The target is translation initiation factor IF-1 from Limisphaerales.

Target sequence: MPGRGQWTVDAEVIACLAPGVYRARLANGHELVAFVRGRARMNAPAWQPGDHVQVVLSAYDLSSGQIVWNQESKAL

Starting nanobody, numbered sequentially along the chain: QVKLEESGGGLVQAGRSLRLSCAASEHLSSLAAFGWFRQAPGKERESVAVIYTRIDFTSYADSVKGRFTISRDNAKKTLYLQMNSLKPEDTAVYYCAAVDRKEYGKASWGQGTQVTVSS

Backbone model:
Amino acid sequence: MPGRGQWTVDAEVIACLAPGVYRARLANGHELVAFVRGRARMNAPAWQPGDHVQVVLSAYDLSSGQIVWNQESKAL
Amino acid sequence: QVKLEESGGGLVQAGRSLRLSCAASEHLSSLAAFGWFRQAPGKERESVAVIYTRIDFTSYADSVKGRFTISRDNAKKTLYLQMNSLKPEDTAVYYCAAVDRKEYGKASWGQGTQVTVSS
Repeated sequence: MPGRGQWTVDAEVIACLAPGVYRARLANGHELVAFVRGRARMNAPAWQPGDHVQVVLSAYDLSSGQIVWNQESKAL
Repeated sequence: QVKLEESGGGLVQAGRSLRLSCAASEHLSSLAAFGWFRQAPGKERESVAVIYTRIDFTSYADSVKGRFTISRDNAKKTLYLQMNSLKPEDTAVYYCAAVDRKEYGKASWGQGTQVTVSS
């Protein structure tokens, strides 16, 4: 993962498509599918429309990206 | 495969500015994405700033927004990172990286340049 030239970018959740799978939008209007990788779904928050997530985005597949988050976050 | 060479790192007092340069061996138009990462001692490498050329998208890590600006000079084949209002937390090795439009699955990396911010 590190070293592949994949940056982490901010995206806004637009909709939940399935458990751990979201439609998201970048600040310039580009939309993509943001997803939680399988095993991490057990600890993932349930993001809502309007929330912001950090997405690992490949230059070769701009249609999707893996969500990463700080798992030490506490409920508000 | 594009070759990348960083320069401009050094020791600087907190609150001051520094500009990093990254010279590329090819025109920047041949790149699908390019930007900067950094790695502080004992920490994982993290994204700092990026331009995704196909969707005309520029992004910054939250920790540097408003202080750092990525830019480029296509004629000089050079990428820049302007770093203002530096903090000790910005101390890291900074890496330029690029992904070629035609060479899938590989990123090119510079050797890194050290930035040390003293309090």

Every structure and outcome here comes from computation, so the verdicts reflect predicted interfaces rather than measured affinities.

The first variant changes the binder's T to I at position 58, in CDR2, and predicted affinity decreases relative to the baseline, the best design so far. Neither side chain holds a steady contact with the target, so any effect is probably indirect. The binder's Y52 gains contact with target V9, while framework residues W36 and S47 lose their hold on target W7 and T8.

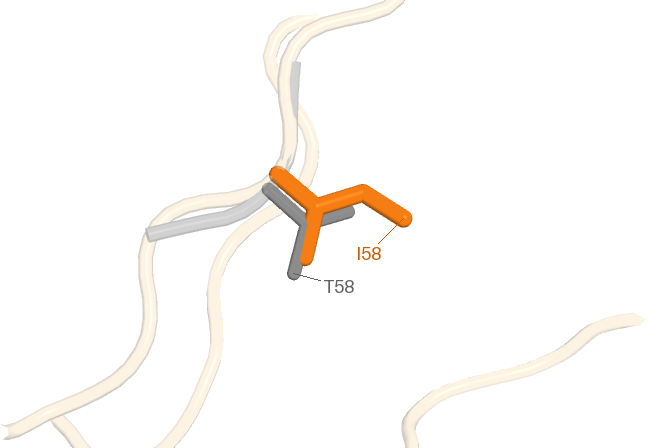
T to I at position 58, with no target residue near enough to draw; close-ups show old side chains in gray, new ones in orange and target residues in blue. Dashes in these pictures mark polar contacts in a single prediction; the text follows the consensus of the predictions, so the two can differ.

Changing V to I at position 99, in CDR3, comes out behind in the prediction. The larger side chain keeps target A59 and Y60 but trades G5 for W7, and the same framework contacts disappear. New contacts from binder Y52 and R54 apparently do not compensate. The site may fit the smaller V more comfortably.

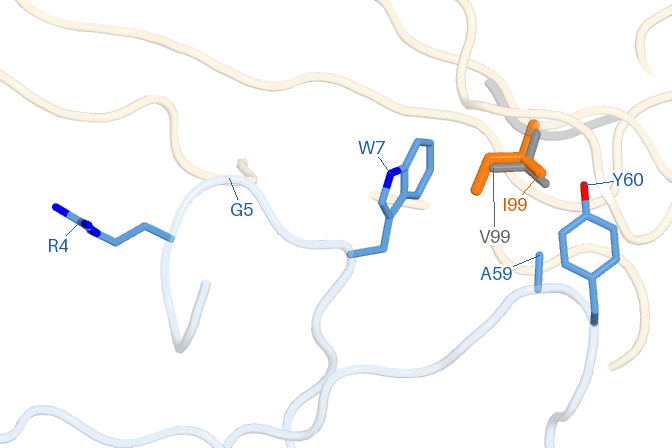
V to I at position 99, with target G5, W7, A59 and Y60.

With Y to F at position 52, in CDR2, predicted binding is improved. Y hydrogen-bonds to the backbone of target W7 and L57. F gives up those bonds and contact with L62, but still lies against W7, L57 and A59 and adds V9. This largely nonpolar patch may suit a ring with no hydroxyl to bury. The same framework contacts vanish again, so losing them need not be decisive. This variant becomes the baseline.

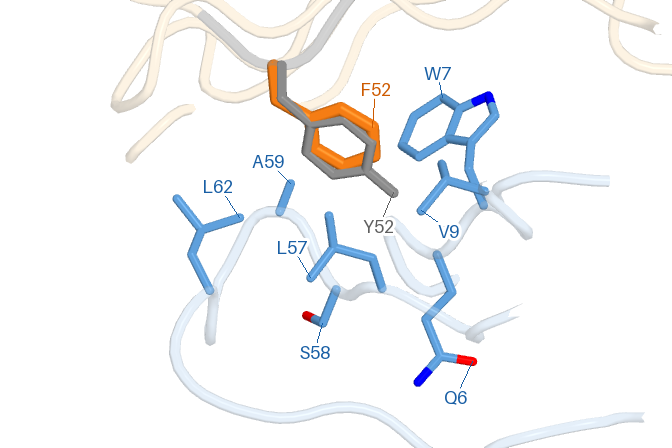
Y to F at position 52, with target W7, V9, L57, A59 and L62.

The next variant combines A to L at position 32, in CDR1, with G to D at position 105, in CDR3. Predicted affinity decreases. L32 adds target A59 to its contact with Y60, and D105 makes a backbone hydrogen bond to Y60, which G only grazed. Elsewhere, binder F52 loses target V9 and binder A107 loses target P2. Those losses may outweigh the gains, but neither change can be singled out.

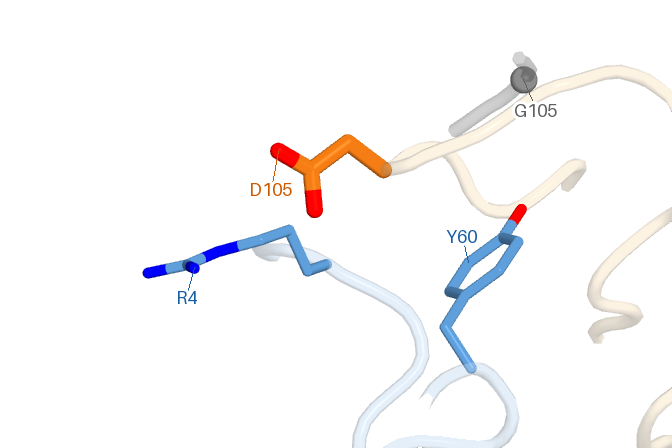
G to D at position 105, with target R4 and Y60 and the old binder laid onto the new pose.

Pairing A to L at position 33, in CDR1, with D to L at position 100, in CDR3, comes out far behind in the prediction. The complex cannot be modelled reliably, so only the old contacts offer clues. A33 sits against target W7, where a larger side chain may not fit, and D100 bonds through the backbone to target Y60. Either change could be responsible.

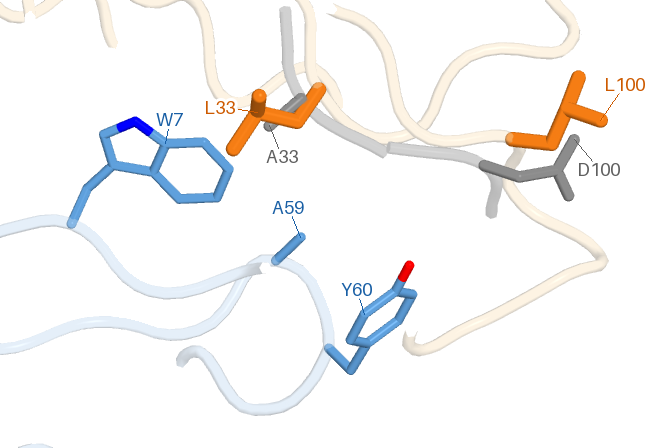
A to L at position 33 and D to L at position 100, with target W7, A59 and Y60.

A to L at position 32 returns, now with A to L at position 107 in CDR3, and predicted affinity increases. L32 again spans target A59 and Y60, while L107 reaches target G3 and W7 in place of P2. Binder F52 picks up target L62, and a backbone bond to Y60 appears at binder G105 as the one at D100 disappears. Fuller nonpolar coverage of the two target aromatics is a plausible reason. Both changes enter the baseline.

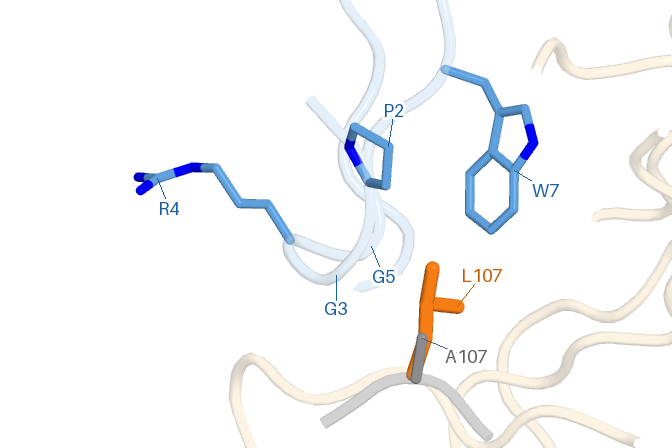
A to L at position 107, with target P2, G3, R4, G5 and W7.

Two CDR2 changes, V to G at position 50 and F to L at position 57, leave predicted binding sharply reduced. V50 rests against target W7, which G hardly reaches. The binder's new L57 still meets target V9, L26 and N28, though with a smaller side chain. Both changes remove nonpolar bulk and may leave gaps, despite new contacts from binder S59 to target W7 and T8.

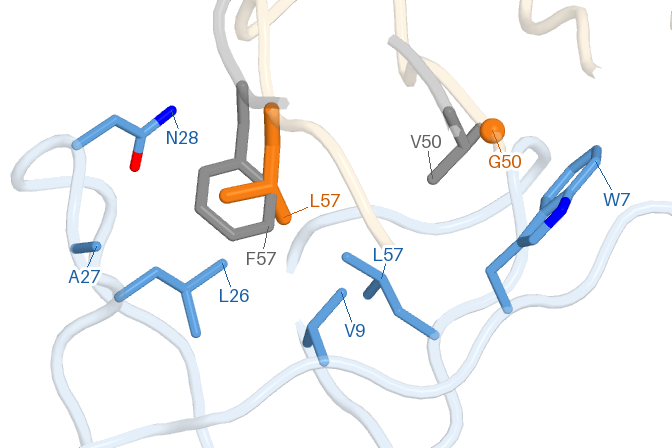
V to G at position 50 and F to L at position 57, with target W7, V9, L26 and N28.

For F to S at position 52 together with D to V at position 100, predicted affinity decreases steeply. No dependable pose emerges. In the baseline, F52 bridges target W7, V9, L57, A59 and L62, whereas D100 only brushes Y60. Replacing the ring with a small polar group is the likelier cause, although this pair does not isolate it.

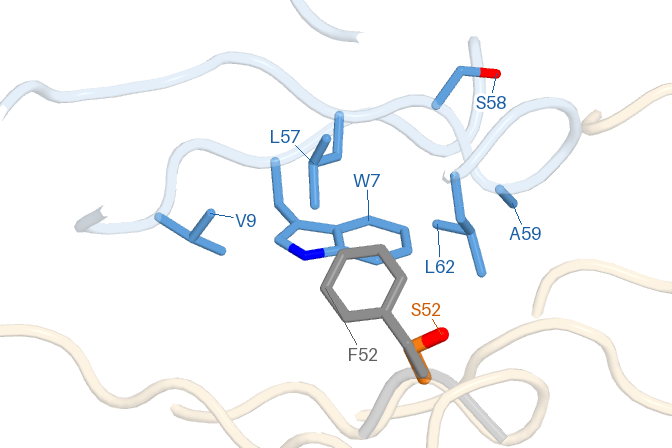
F to S at position 52, with target W7, V9, L57, A59 and L62.

On its own, G to D at position 105 leaves predicted binding essentially unchanged, and the baseline keeps G. Both residues make the backbone hydrogen bond to target Y60, which needs no particular side chain. The only gain is a contact between binder W109 and target P2. D appears tolerated in this setting, without offering an advantage.

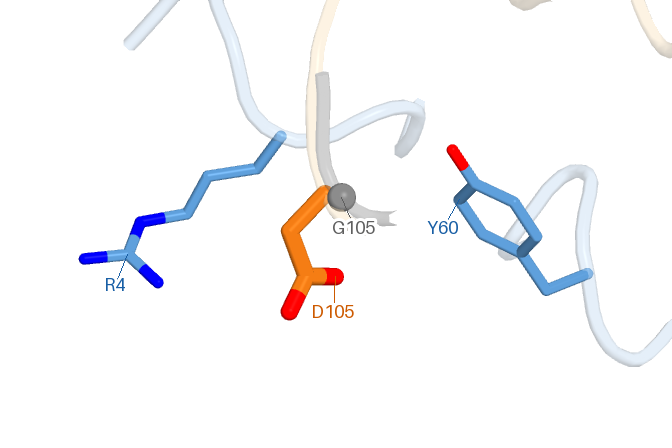
G to D at position 105, with target R4 and Y60.

A variant with T to I at position 53, in CDR2, and E to I at position 103, in CDR3, comes out ahead in the prediction. Position 53 has no lasting target contact before or after, and position 103 keeps its backbone bond to target Y60. The contacts do not explain the gain. The changes might influence loop shape or, by removing E, charge balance. Both are carried into the baseline.

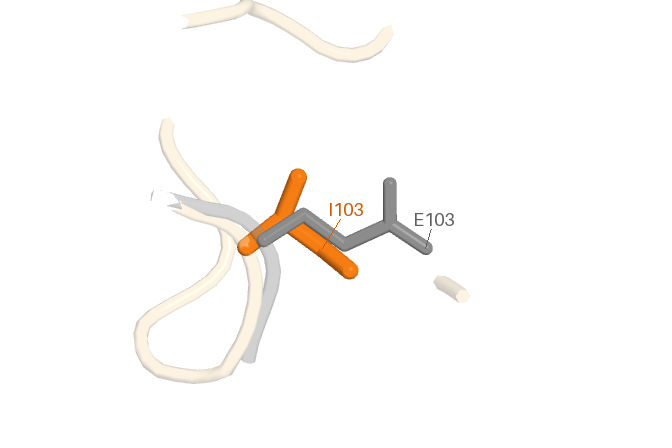
E to I at position 103, with no target residue near enough to draw.

Combining F to Y at position 52 with L to I at position 107 greatly reduces predicted binding. Y52 keeps the ring's contacts and restores hydrogen bonds to the backbone of target W7 and L57. I107 gains target P2 but loses R4 and W7, and binder S47 loses a hydrogen bond to W7. The result agrees with the earlier preference for F, though poorer coverage of W7 could matter as well.

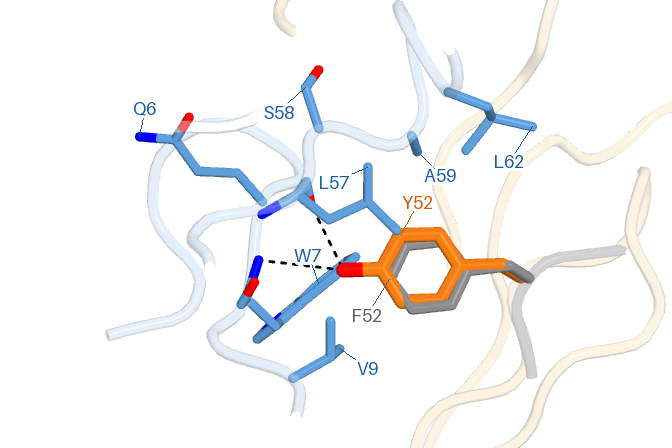
F to Y at position 52, with target W7, V9, L57, A59 and L62.

I to F at position 55, in CDR2, falls far behind in the prediction, and the binder cannot be placed with confidence. I55 nestles against target H30 and L62 and makes a backbone hydrogen bond to N28. F is also nonpolar, so shape is the likely problem: a broad, rigid ring may not fit that space.

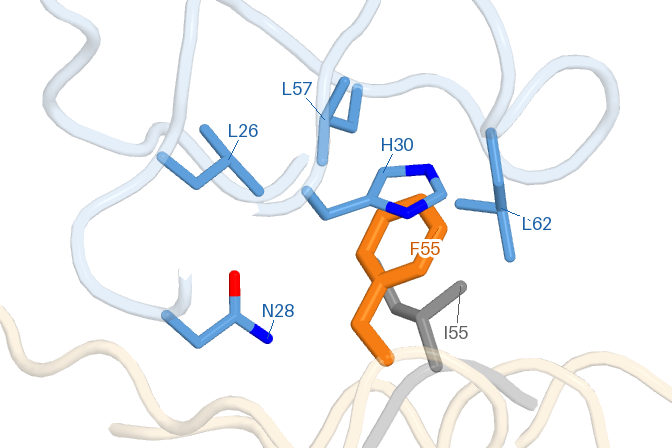
I to F at position 55, with target N28, H30 and L62.

When the change is F to V at position 52, predicted affinity decreases dramatically. The modelled pose is too uncertain to interpret. V is nonpolar but probably too short to span the target surface from W7 and V9 to L57, A59 and L62. This single change suggests that the position needs size as well as hydrophobicity.

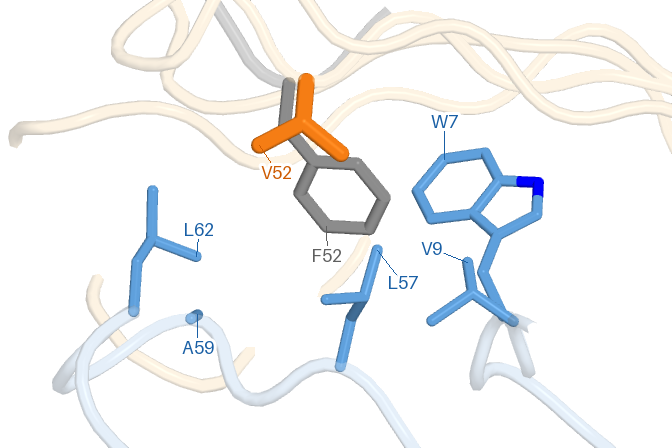
F to V at position 52, with target W7, V9, L57, A59 and L62.

Next come L to A at position 32 and A to G at position 33, and predicted binding is much reduced. A32 keeps target A59 but loses Y60, while G33 loses target W7 and only skims A59. CDR1 thus gives up both target aromatics, and G may also make the loop more flexible. The contribution of each change is unresolved.

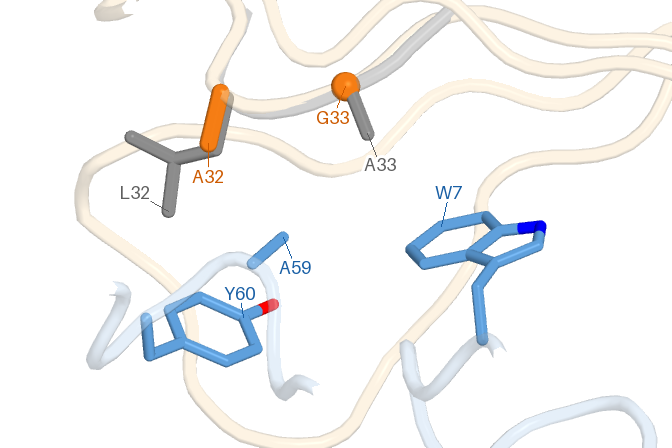
L to A at position 32 and A to G at position 33, with target W7, A59 and Y60.

F to W at position 57 brings a large decrease in predicted affinity. The bigger ring still touches target L26, A27 and N28 but no longer meets V9. F seems to match this surface more closely, joining the strand residue V9 to the loop around N28. More aromatic area does not guarantee a better fit.

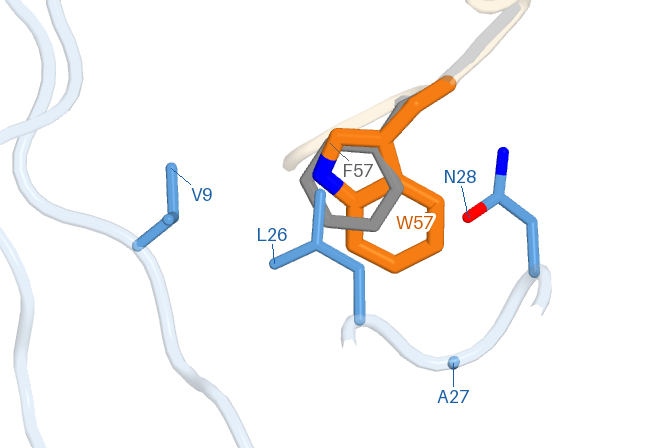
F to W at position 57, with target V9, L26, A27 and N28.

Together, I to P at position 55 and L to V at position 107 come out well behind in the prediction, with no trustworthy model of the complex. P restricts the backbone and lacks an amide hydrogen, which could disturb the bond to target N28. V may be too short to cover target G3, R4 and W7 as L does. Either could account for the result.

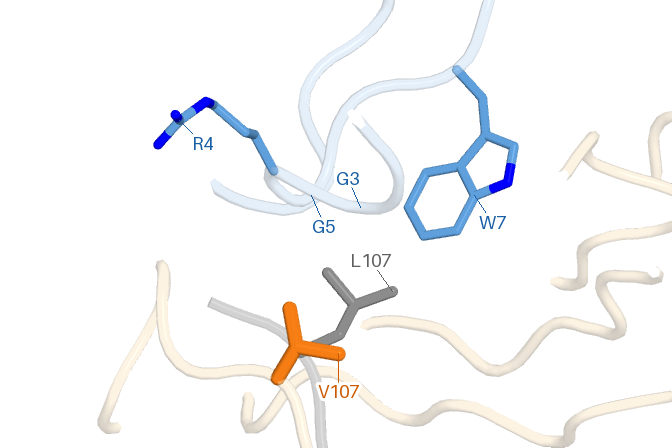
L to V at position 107, with target G3, R4, G5 and W7 and the variant laid onto the earlier design's pose.

With V to L at position 50 and S to A at position 59, both in CDR2, predicted binding is reduced. L50 still contacts target W7, while the binder's A59 loses the faint contact S made with target T8 and V9. Binder F52 also loses V9, and binder L107 loses W7. The larger L50 may displace its neighbours, but the changes are not tested separately.

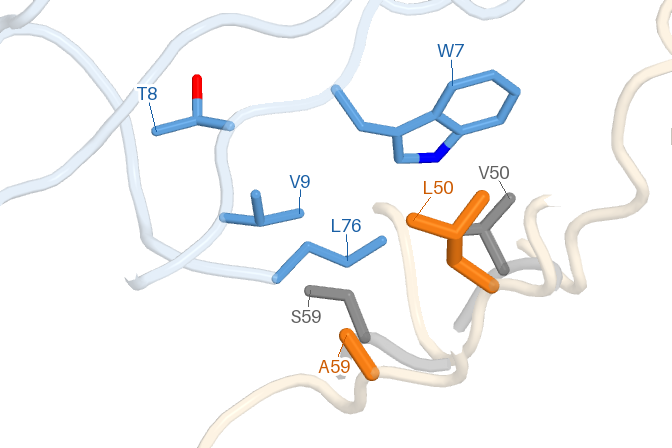
V to L at position 50 and S to A at position 59, with target W7, T8 and V9.

The best design overall is the baseline left standing. It carries A to L at positions 32 and 107, Y to F at position 52, T to I at position 53 and E to I at position 103. It comes out far ahead of the start in the prediction, with a confidently modelled interface.

Final sequence: QVKLEESGGGLVQAGRSLRLSCAASEHLSSLLAFGWFRQAPGKERESVAVIFIRIDFTSYADSVKGRFTISRDNAKKTLYLQMNSLKPEDTAVYYCAAVDRKIYGKLSWGQGTQVTVSS

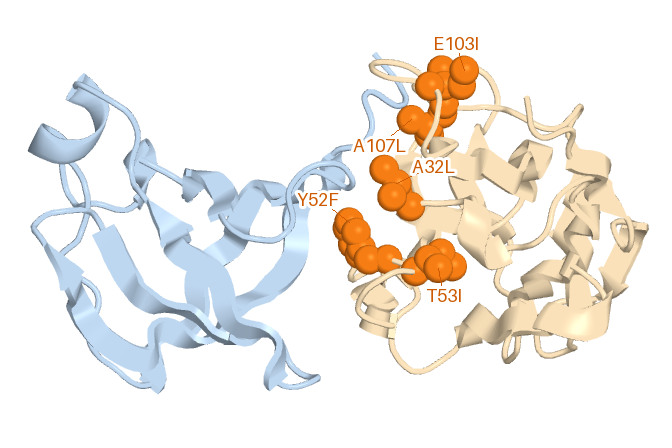
The final complex, with the target in pale blue, the binder in pale orange and side chains that differ from the start as orange spheres.

On this target, the predictions favor closely fitted nonpolar side chains around W7 and Y60. Target W7 is surrounded by binder A33, F37, V50, F52, V99 and L107, with a hydrogen bond from S47. Target Y60 meets binder L32, V99 and Y104, plus backbone bonds from positions 103 and 105, each of which persists with a different side chain.

The clearest preferences are for F at binder position 52, I at 55 against target H30 and L62, F at 57 across target V9 and L26 to N28, and V at 99. The predictions also favor L at 32 and 107, I at 53 and 103, and keeping A33 and V50, though that evidence comes only from paired changes. They argue against a hydroxyl or a short side chain at 52, extra bulk at 55, 57 or 99, I at 58, and trimming the residues that cover target W7 and Y60.